A nanobody against a Sphingobium Arm DNA-binding domain

The site on the Sphingobium Arm DNA-binding domain-containing protein poses a mixed chemical problem. Glutamates sit among nonpolar side chains on a largely helical surface, and covering a carboxylate costs it water that a binder must somehow replace. All structures and outcomes here are computed, not measured, and real binding may differ.

Target sequence: MSLTIIEIKNAKPQASDYRLADSQGLFLHVTPAGGKVWRYRYRVGPREKTLTLGKYPELGLVAAREAHYEARKLVLEGKDPALEKQMICPHRVARLVC

Starting nanobody: QVQLVESGGGLVQAGGSLRLSCAVSGRTFSTNAMGWFRQAPGKEREFVATIGARYGTALYADSVKGRFTISRDTAKNMVFLQMNSLKIEDTALYYCAVRRLGLFFYYKNPDAYAYWGQGTQVTVSS

Predicted structure:
């Protein structure tokens, strides 16, 4: 049940948040304010988690699928993609390049 | 041991073209995005281009969009940068790099990259 570019563009805000599923836990989250946010639902052990990948239209469908692929690879390797994002250190110069 | 080796740099007149290559050895990075960065003397290393592993999604710095094209050959473990319509401002040491998984949003940030080549010099003259 894969999304199309047309479906994403035509997604209208509704009274409540809703989701448009792509595949393998990737979905577009549509808010009542009209925001469209790419998210990835996954499991770490017994826990279910949701990772924000980026906002539409800044992150288009193919780029969202690319980001999802990378996050899913981390999950398959037994890593939590949310923790990998937290380790980035843009202002650090030390050997802990993150 | 992982090594990235850039080649294809040189001296070229403004308006000319060059094609950079990056050979990766010691490990395959078939699931990692690859990137090109550049550094002119006295400046910080700046993002040029990145290419995704699964779908080949390419993103560019605004200063090179429409002139540069990133591509990759996953079977040969290589990454390329075609540089057309070169300007004097493109003069820099060009680095190939491998991005850590899951850091797609940070593709412009050098700290998101785990492995770097030593670079290849591109010099654009008038």
């Amino acid at each position: 049940m894969s999304l199309t570019i047309i479906e994403i563009k035509n997604a209208k805000p509704q009274a409540s948040d809703y989701r448009l599923a792509d595949s393998q836990g990737l979905f577009l989250h549509v808010t009542p304010a009209g925001g469209k946010v790419w998210r990835y639902r996954y499991r770490v052990g017994p826990r279910e988690k949701t990772l924000t990948l980026g906002k539409y239209p800044e992150l288009g469908l193919v780029a969202a699928r690319e980001a999802h692929y990378e996050a899913r690879k981390l999950v398959l390797e037994g890593k939590d993609p949310a923790l990998e994002k937290q380790m980035i250190c843009p202002h650090r110069v030390a050997r802990l390049v993150c | 041991q992982v090594q990235l080796v850039e080649s294809g740099g040189g001296l070229v007149q403004a308006g000319g073209s060059l094609r950079l290559s990056c050979a990766v050895s010691g490990r395959t990075f078939s699931t990692n995005a690859m990137g090109w960065f550049r550094q002119a003397p006295g400046k910080e290393r700046e993002f040029v281009a990145t290419i995704g592993a699964r779908y080949g999604t390419a993103l560019y710095a605004d200063s090179v969009k429409g002139r540069f094209t990133i591509s990759r050959d996953t079977a040969k473990n290589m990454v390329f940068l075609q540089m057309n319509s070169l300007k004097i401002e493109d003069t820099a040491l060009y680095y190939c790099a491998v991005r850590r998984l899951g850091l797609f949003f940070y593709y412009k940030n050098p700290d998101a990259y785990a492995y770097w080549g030593q670079g290849t010099q591109v010099t654009v003259s008038s």

Numbering is sequential along each chain, not by an antibody scheme. Initially, the binder's CDR2 hydrogen-bonds to target E66, while CDR3 meets target E70 and the nonpolar residues around it. Each step applies swaps to the working design, the best so far, and every swapped residue belongs to the binder.

Step 1. Change: L103->I/F104->Y, in CDR3, where L103 rests against target I88 and F104 covers target L59, A63, E66 and A67. Predicted effect on the binder's hold: looser, so the starting design stays. Both new residues keep those partners and I103 adds target E84, but binder T31 and T57 lose their packing against target Y69 and E66, respectively. Those losses may outweigh the gain, though neither swap is tested alone.

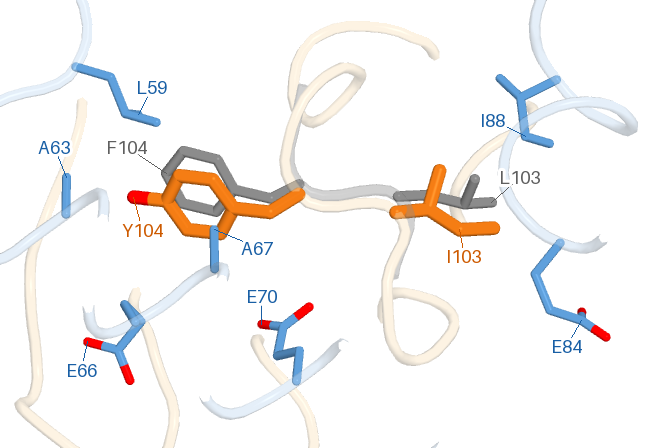
F104->Y and L103->I, with old side chains in gray, new ones in orange and target residues, including A63, E66 and I88, in blue. The close-ups each come from a single predicted structure, whose polar contacts are dashed; only those that persist from model to model count as bonds in the text.

Step 2. In CDR2, R54 lies against target Y69 and makes a backbone hydrogen bond to target E66; in CDR3, G102 makes one to target E70. R54->M/G102->E likely disfavors complex formation strongly and is dropped. M54 preserves the arginine's contacts, whereas E102 gives up the bond and touches target L74. Binder T31 leaves target Y69 and K73, and binder L101 leaves target E70. Repulsion between the new carboxylate and E70 is a plausible cause.

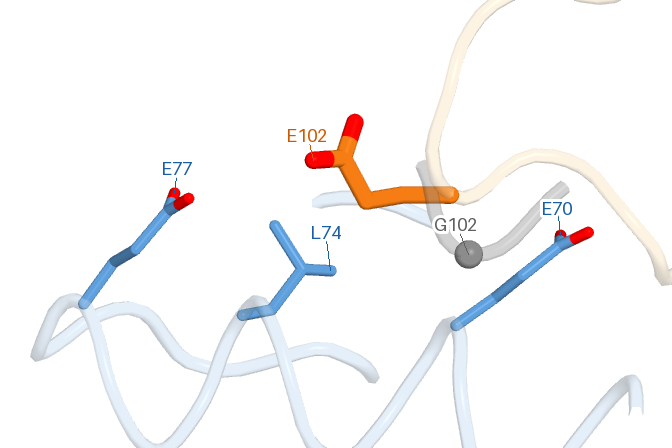
G102->E beside target E70, L74 and E77.

Step 3. R54->N/Y55->N/R99->D/G102->L alters both loops. Besides the R54 and G102 contacts above, it involves Y55, which lies along target V62, R65 and E66, and R99, which forms a salt bridge with target E70. Relative to the working design, the modelled interaction is far weaker, and the swaps are discarded. No reliable binding geometry emerges. Reversing the charge facing E70 is one suspect among several.

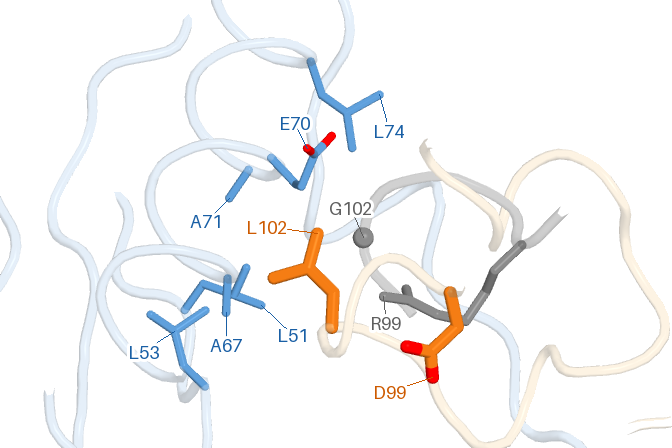
G102->L and R99->D with target A67, E70, A71 and L74.

Step 4. A33->G/A53->F/L101->P/F104->Y spans all three CDRs. A33 grazes target E70, the A53 backbone bonds to target E66, L101 touches target E70 and L74, and F104 covers the patch around target A63 and A67. Computationally, this binder compares favorably with the working design and replaces it. F53 keeps the backbone bond and adds packing against target Y69 and E70. Y104 trades target L59 for packing and a backbone bond with E70, while G33 and P101 only brush the target. Binder Y107 and K108 gain a hydrogen bond and a salt bridge, respectively, to target E58. Broader coverage may explain the gain, but no single swap can claim it.

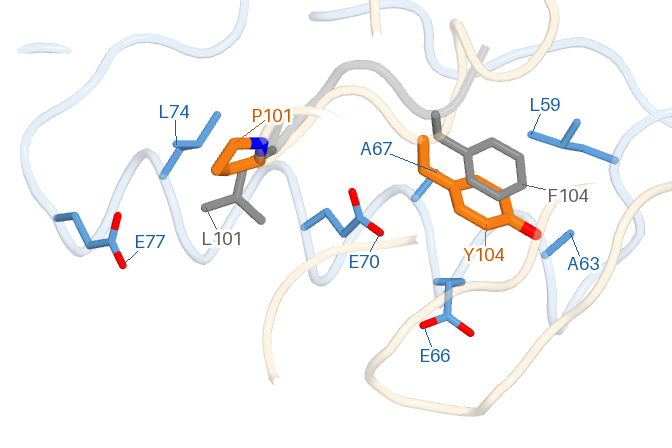
F104->Y and L101->P with target A63, E66, A67, E70 and L74.

Step 5. R54->V/Y104->G/Y106->H/K108->S replaces the arginine on target Y69, the ring on the target helix, a tyrosine against target K85 and I88, and the lysine paired with target E58. In comparison to the working design, the variant shows a large loss of predicted affinity and is set aside. Its placement is uncertain. Removing aromatic packing and a salt bridge together probably leaves CDR3 too little support.

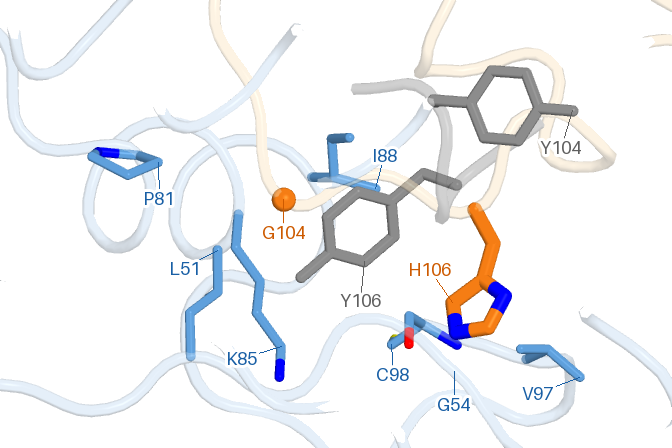
Y104->G and Y106->H, overlaid on the earlier design's pose, with target L51, P81, K85 and I88.

Step 6. Change: G52->Q, at a CDR2 glycine in marginal contact with target E66 and E70. Expected effect on the binder's hold: much looser, so G52 stays. The model finds no dependable arrangement for the complex. Glycine may be needed for its small size or backbone freedom, since the residues just after it present their backbone to E66.

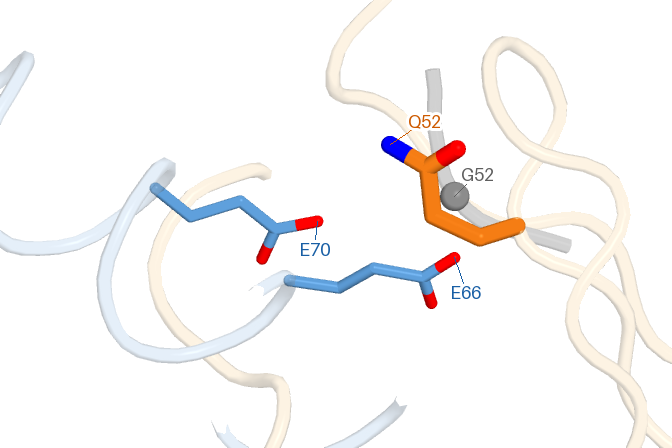
G52->Q beside target E66 and E70.

Step 7. R54 touches target E66 and Y69, G102 and Y104 bond through their backbones to target E70, and Y106 meets target K85 and I88. R54->Y/G102->L/Y104->D/Y106->N likely disfavors complex formation by a wide margin and is not kept. The new contacts cannot be assigned with confidence. Aspartate at 104 would put negative charge near the target glutamates, and leucine at 102 could crowd the loop.

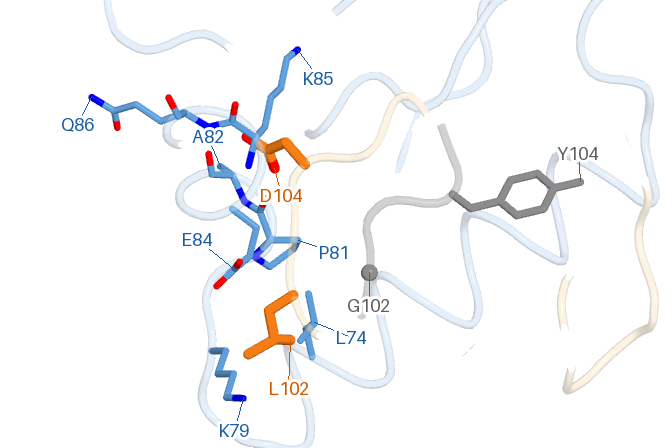
Y104->D and G102->L, superimposed on the earlier design's pose, with target L74, P81, E84 and K85.

Step 8. Y106->R changes only the CDR3 tyrosine lying against target K85 and I88. Relative to the working design, it makes the predicted interaction stronger and is carried forward. R106 keeps K85 and lets go of I88, while binder L59 now meets target A63 and binder Y107 meets target L59. The arginine shows no salt bridge, so the benefit may come from better seating elsewhere.

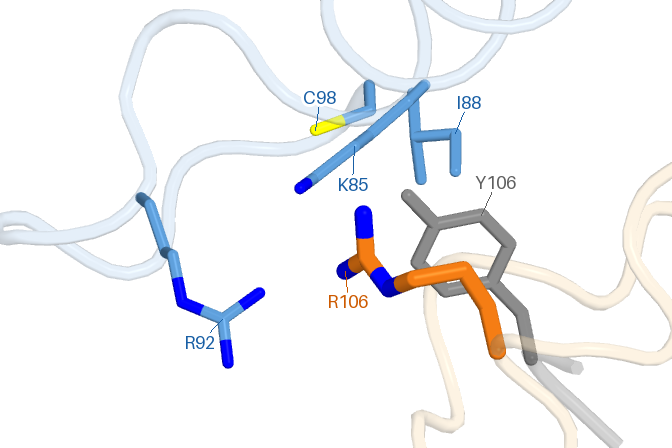
Y106->R with target K85, I88, R92 and C98.

Step 9. N109->F alters a CDR3 residue with no lasting target contact. Computationally, the variant binds comparably to the working design, which keeps N109. The phenylalanine also finds no stable partner, suggesting that its added nonpolar surface goes unused.

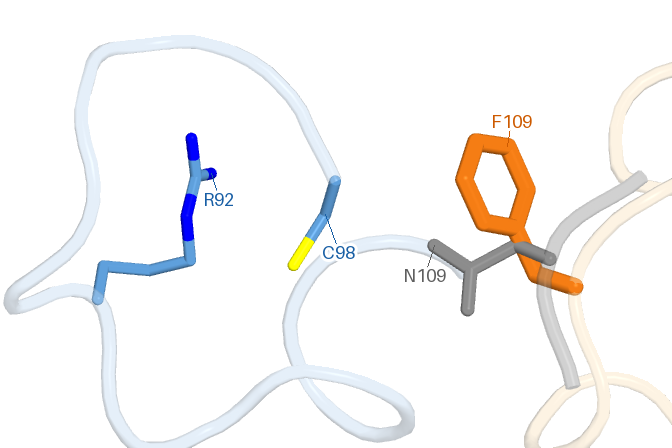
N109->F with target R92 and C98.

Step 10. R100->L/F105->R changes a CDR3 arginine touching target I88 and a phenylalanine set against target L51, L53 and K85. In comparison to the working design, computed affinity falls steeply, and the pair is rejected. The binder shifts, and L100 touches target I88 and C89. R105 still reaches the leucines, bonds to the backbone of target P81 and, like binder R106, forms a salt bridge with target E84. These polar gains may not repay the cost of placing a charge on a nonpolar patch.

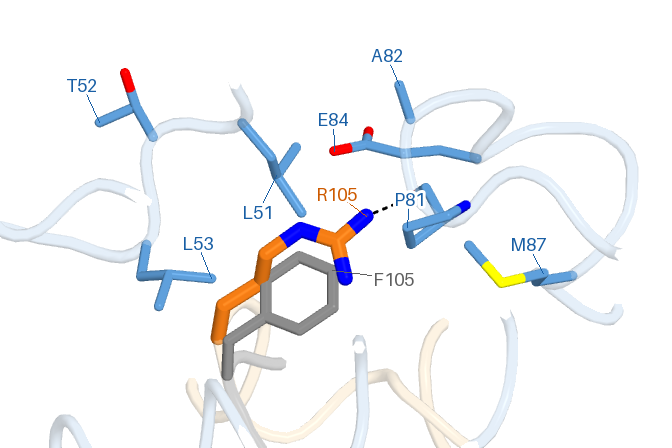
F105->R with target L51, L53, P81 and E84.

Step 11. Change: Y104->R/Y107->S, where Y104 spans target A63, E66, A67 and E70, and Y107 engages target E58 and L59. Predicted effect on the binder's hold: far looser, so both tyrosines remain. No trustworthy pose results. Although arginine complements glutamate in charge, it probably covers the helix alanines less well than a ring, and serine lacks tyrosine's reach.

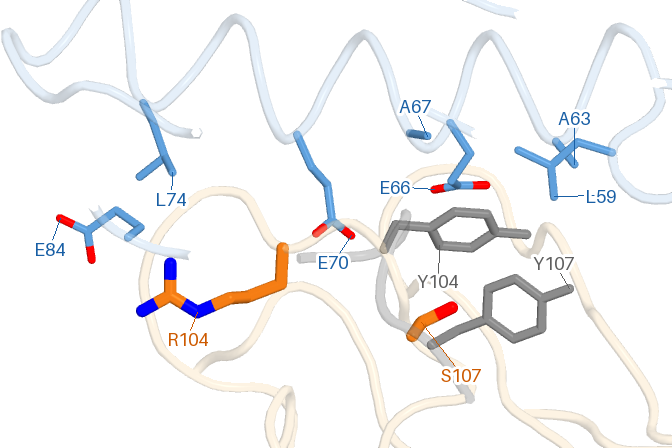
Y104->R and Y107->S, laid onto the earlier design's pose, with target L59, A63, E66 and E70.

Step 12. The G56 backbone bonds to target E66, P101 skims target E70 and L74, and Y107 and K108 hold target E58. G56->E/P101->N/Y107->K/K108->R likely disfavors complex formation heavily, and the working design stands. In a shifted pose, E56 keeps its backbone bond and N101 hydrogen-bonds to target K73 and E77, but neither K107 nor R108 holds E58. Binder F53, T57 and L59 also lose some packing. The new bonds apparently cannot offset these losses.

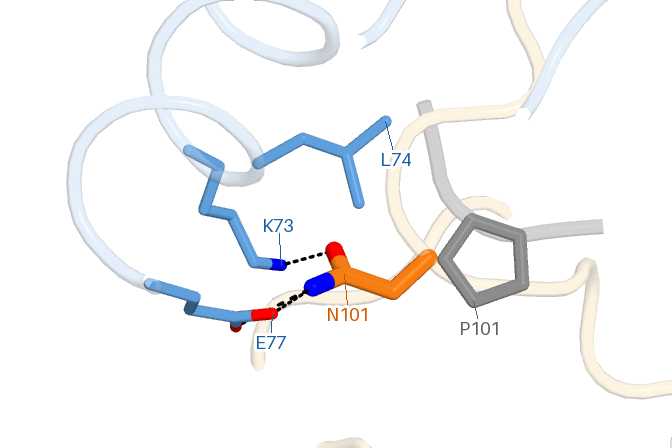
P101->N with target K73, L74 and E77.

Step 13. F53->H/A114->I changes the CDR2 ring on target Y69 and E70, and a CDR3 alanine with no consistent target partner. Relative to the working design, the modelled interaction is stronger, and both swaps are adopted. H53 retains the E70 packing and the backbone bond to target E66 but releases Y69. I114 makes no steady contact, and binder L103 leaves target I88. The contacts do not explain the gain, though a more polar ring may suit these acidic surroundings.

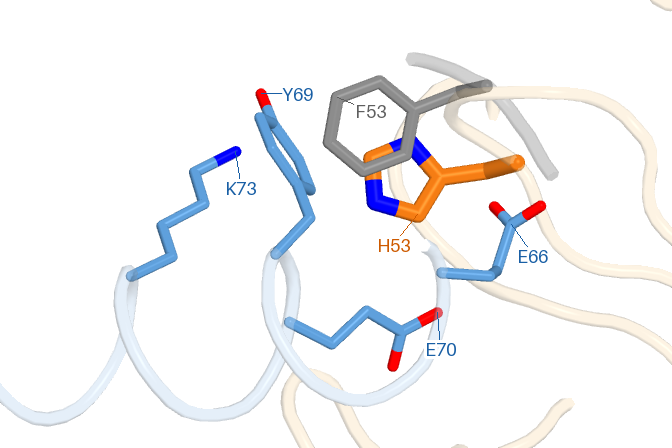
F53->H with target E66, Y69, E70 and K73.

Step 14. G102->K/D111->S replaces the glycine bonded to target E70 and a CDR3 aspartate that only grazes target M87. Computationally, this binder compares very unfavorably with the working design and is dropped. It cannot be placed reliably. Acidic, nonpolar and basic replacements at 102 all accompany large setbacks, which suggests a need for glycine's size or flexibility, although each comes with other swaps.

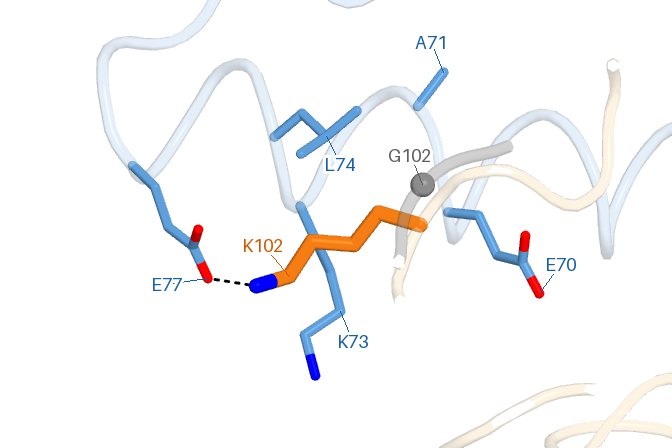
G102->K with target E70, K73, L74 and E77.

Step 15. G52->H puts a ring on the CDR2 glycine that lightly touches target E66. In comparison to the working design, the variant shows a severe loss of predicted affinity, so glycine is retained. Its bound position is unresolved. As with glutamine, the side chain probably crowds or reshapes the loop around E66.

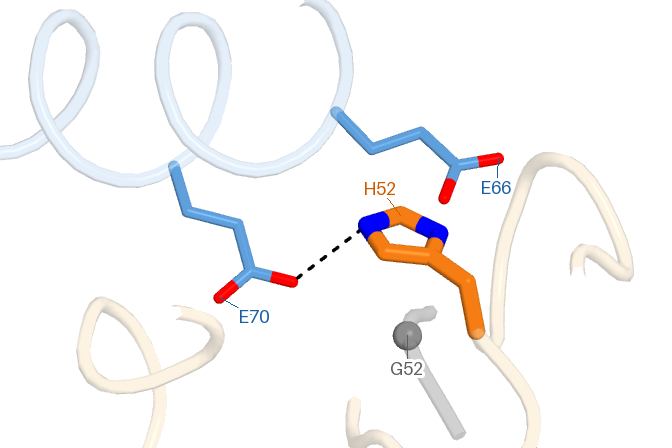
G52->H beside target E66 and E70.

Step 16. Change: Y55->L/F105->L, replacing the CDR2 ring against target R65 and E66 and the CDR3 ring against target L51 and L53. Expected effect on the binder's hold: much looser, and neither swap is kept. L55 preserves its contacts and adds target V62, while L105 exchanges target L51 for A67. The pose moves, separating binder K108 from target E58, binder Y107 from target L59, and binder L59 from target A63. One or both rings may set the binder's orientation in a way leucine cannot.

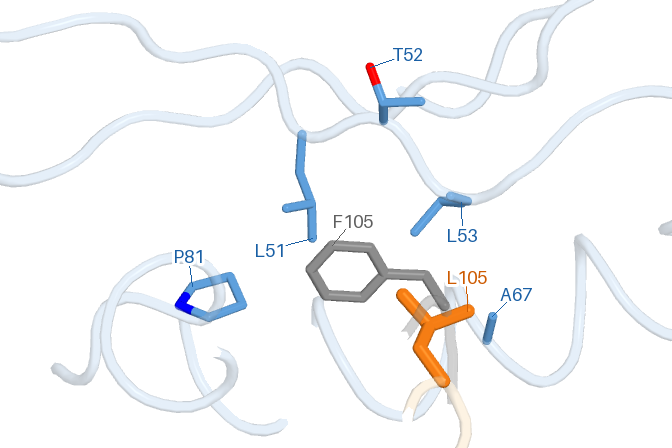
F105->L with target L51, L53, A67 and P81.

The best design overall is the working design from step 13, carrying A33->G/A53->H/L101->P/F104->Y/Y106->R/A114->I relative to the start. It is predicted to bind far better than the starting nanobody, and its interface is modelled with confidence.

Final sequence: QVQLVESGGGLVQAGGSLRLSCAVSGRTFSTNGMGWFRQAPGKEREFVATIGHRYGTALYADSVKGRFTISRDTAKNMVFLQMNSLKIEDTALYYCAVRRPGLYFRYKNPDAYIYWGQGTQVTVSS

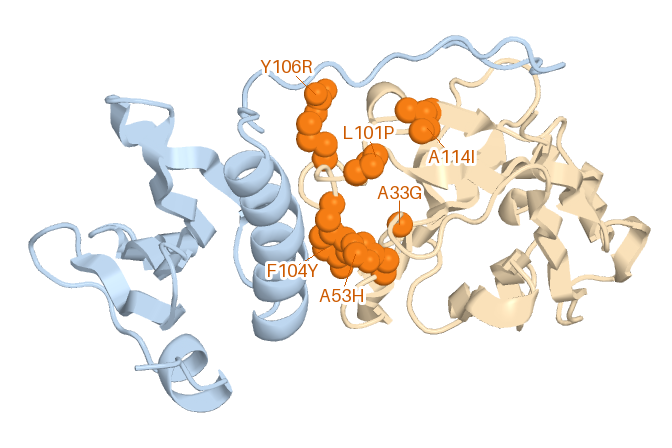
The whole final complex, with the target in pale blue, the binder in pale orange and side chains that differ from the start as orange spheres.

The predictions favor a binder that meets the helix glutamates largely with its backbone. Binder residues 53 to 57 hydrogen-bond to target E66 this way, helped by the T57 hydroxyl, and residues 102 to 104 do the same for target E70, which also pairs with the positive charge of binder R99. Glycine is favored at binder position 52 and, less directly, at 102.

Around this polar core, the favored binder side chains are mostly aromatic: H53 on target E70, Y55 on target R65 and E66, Y104 over target A63 and A67, and F105 on target L51 and L53. Binder Y107 and K108 supply a hydrogen bond and a positive charge to target E58, and arginine is preferred to tyrosine at binder position 106. Most of these preferences are inferred from combined swaps. The predictions argue against bulky replacements for the two glycines, acidic residues facing the glutamates, and giving up the rings or the E58 contacts in exchange for polar bonds elsewhere.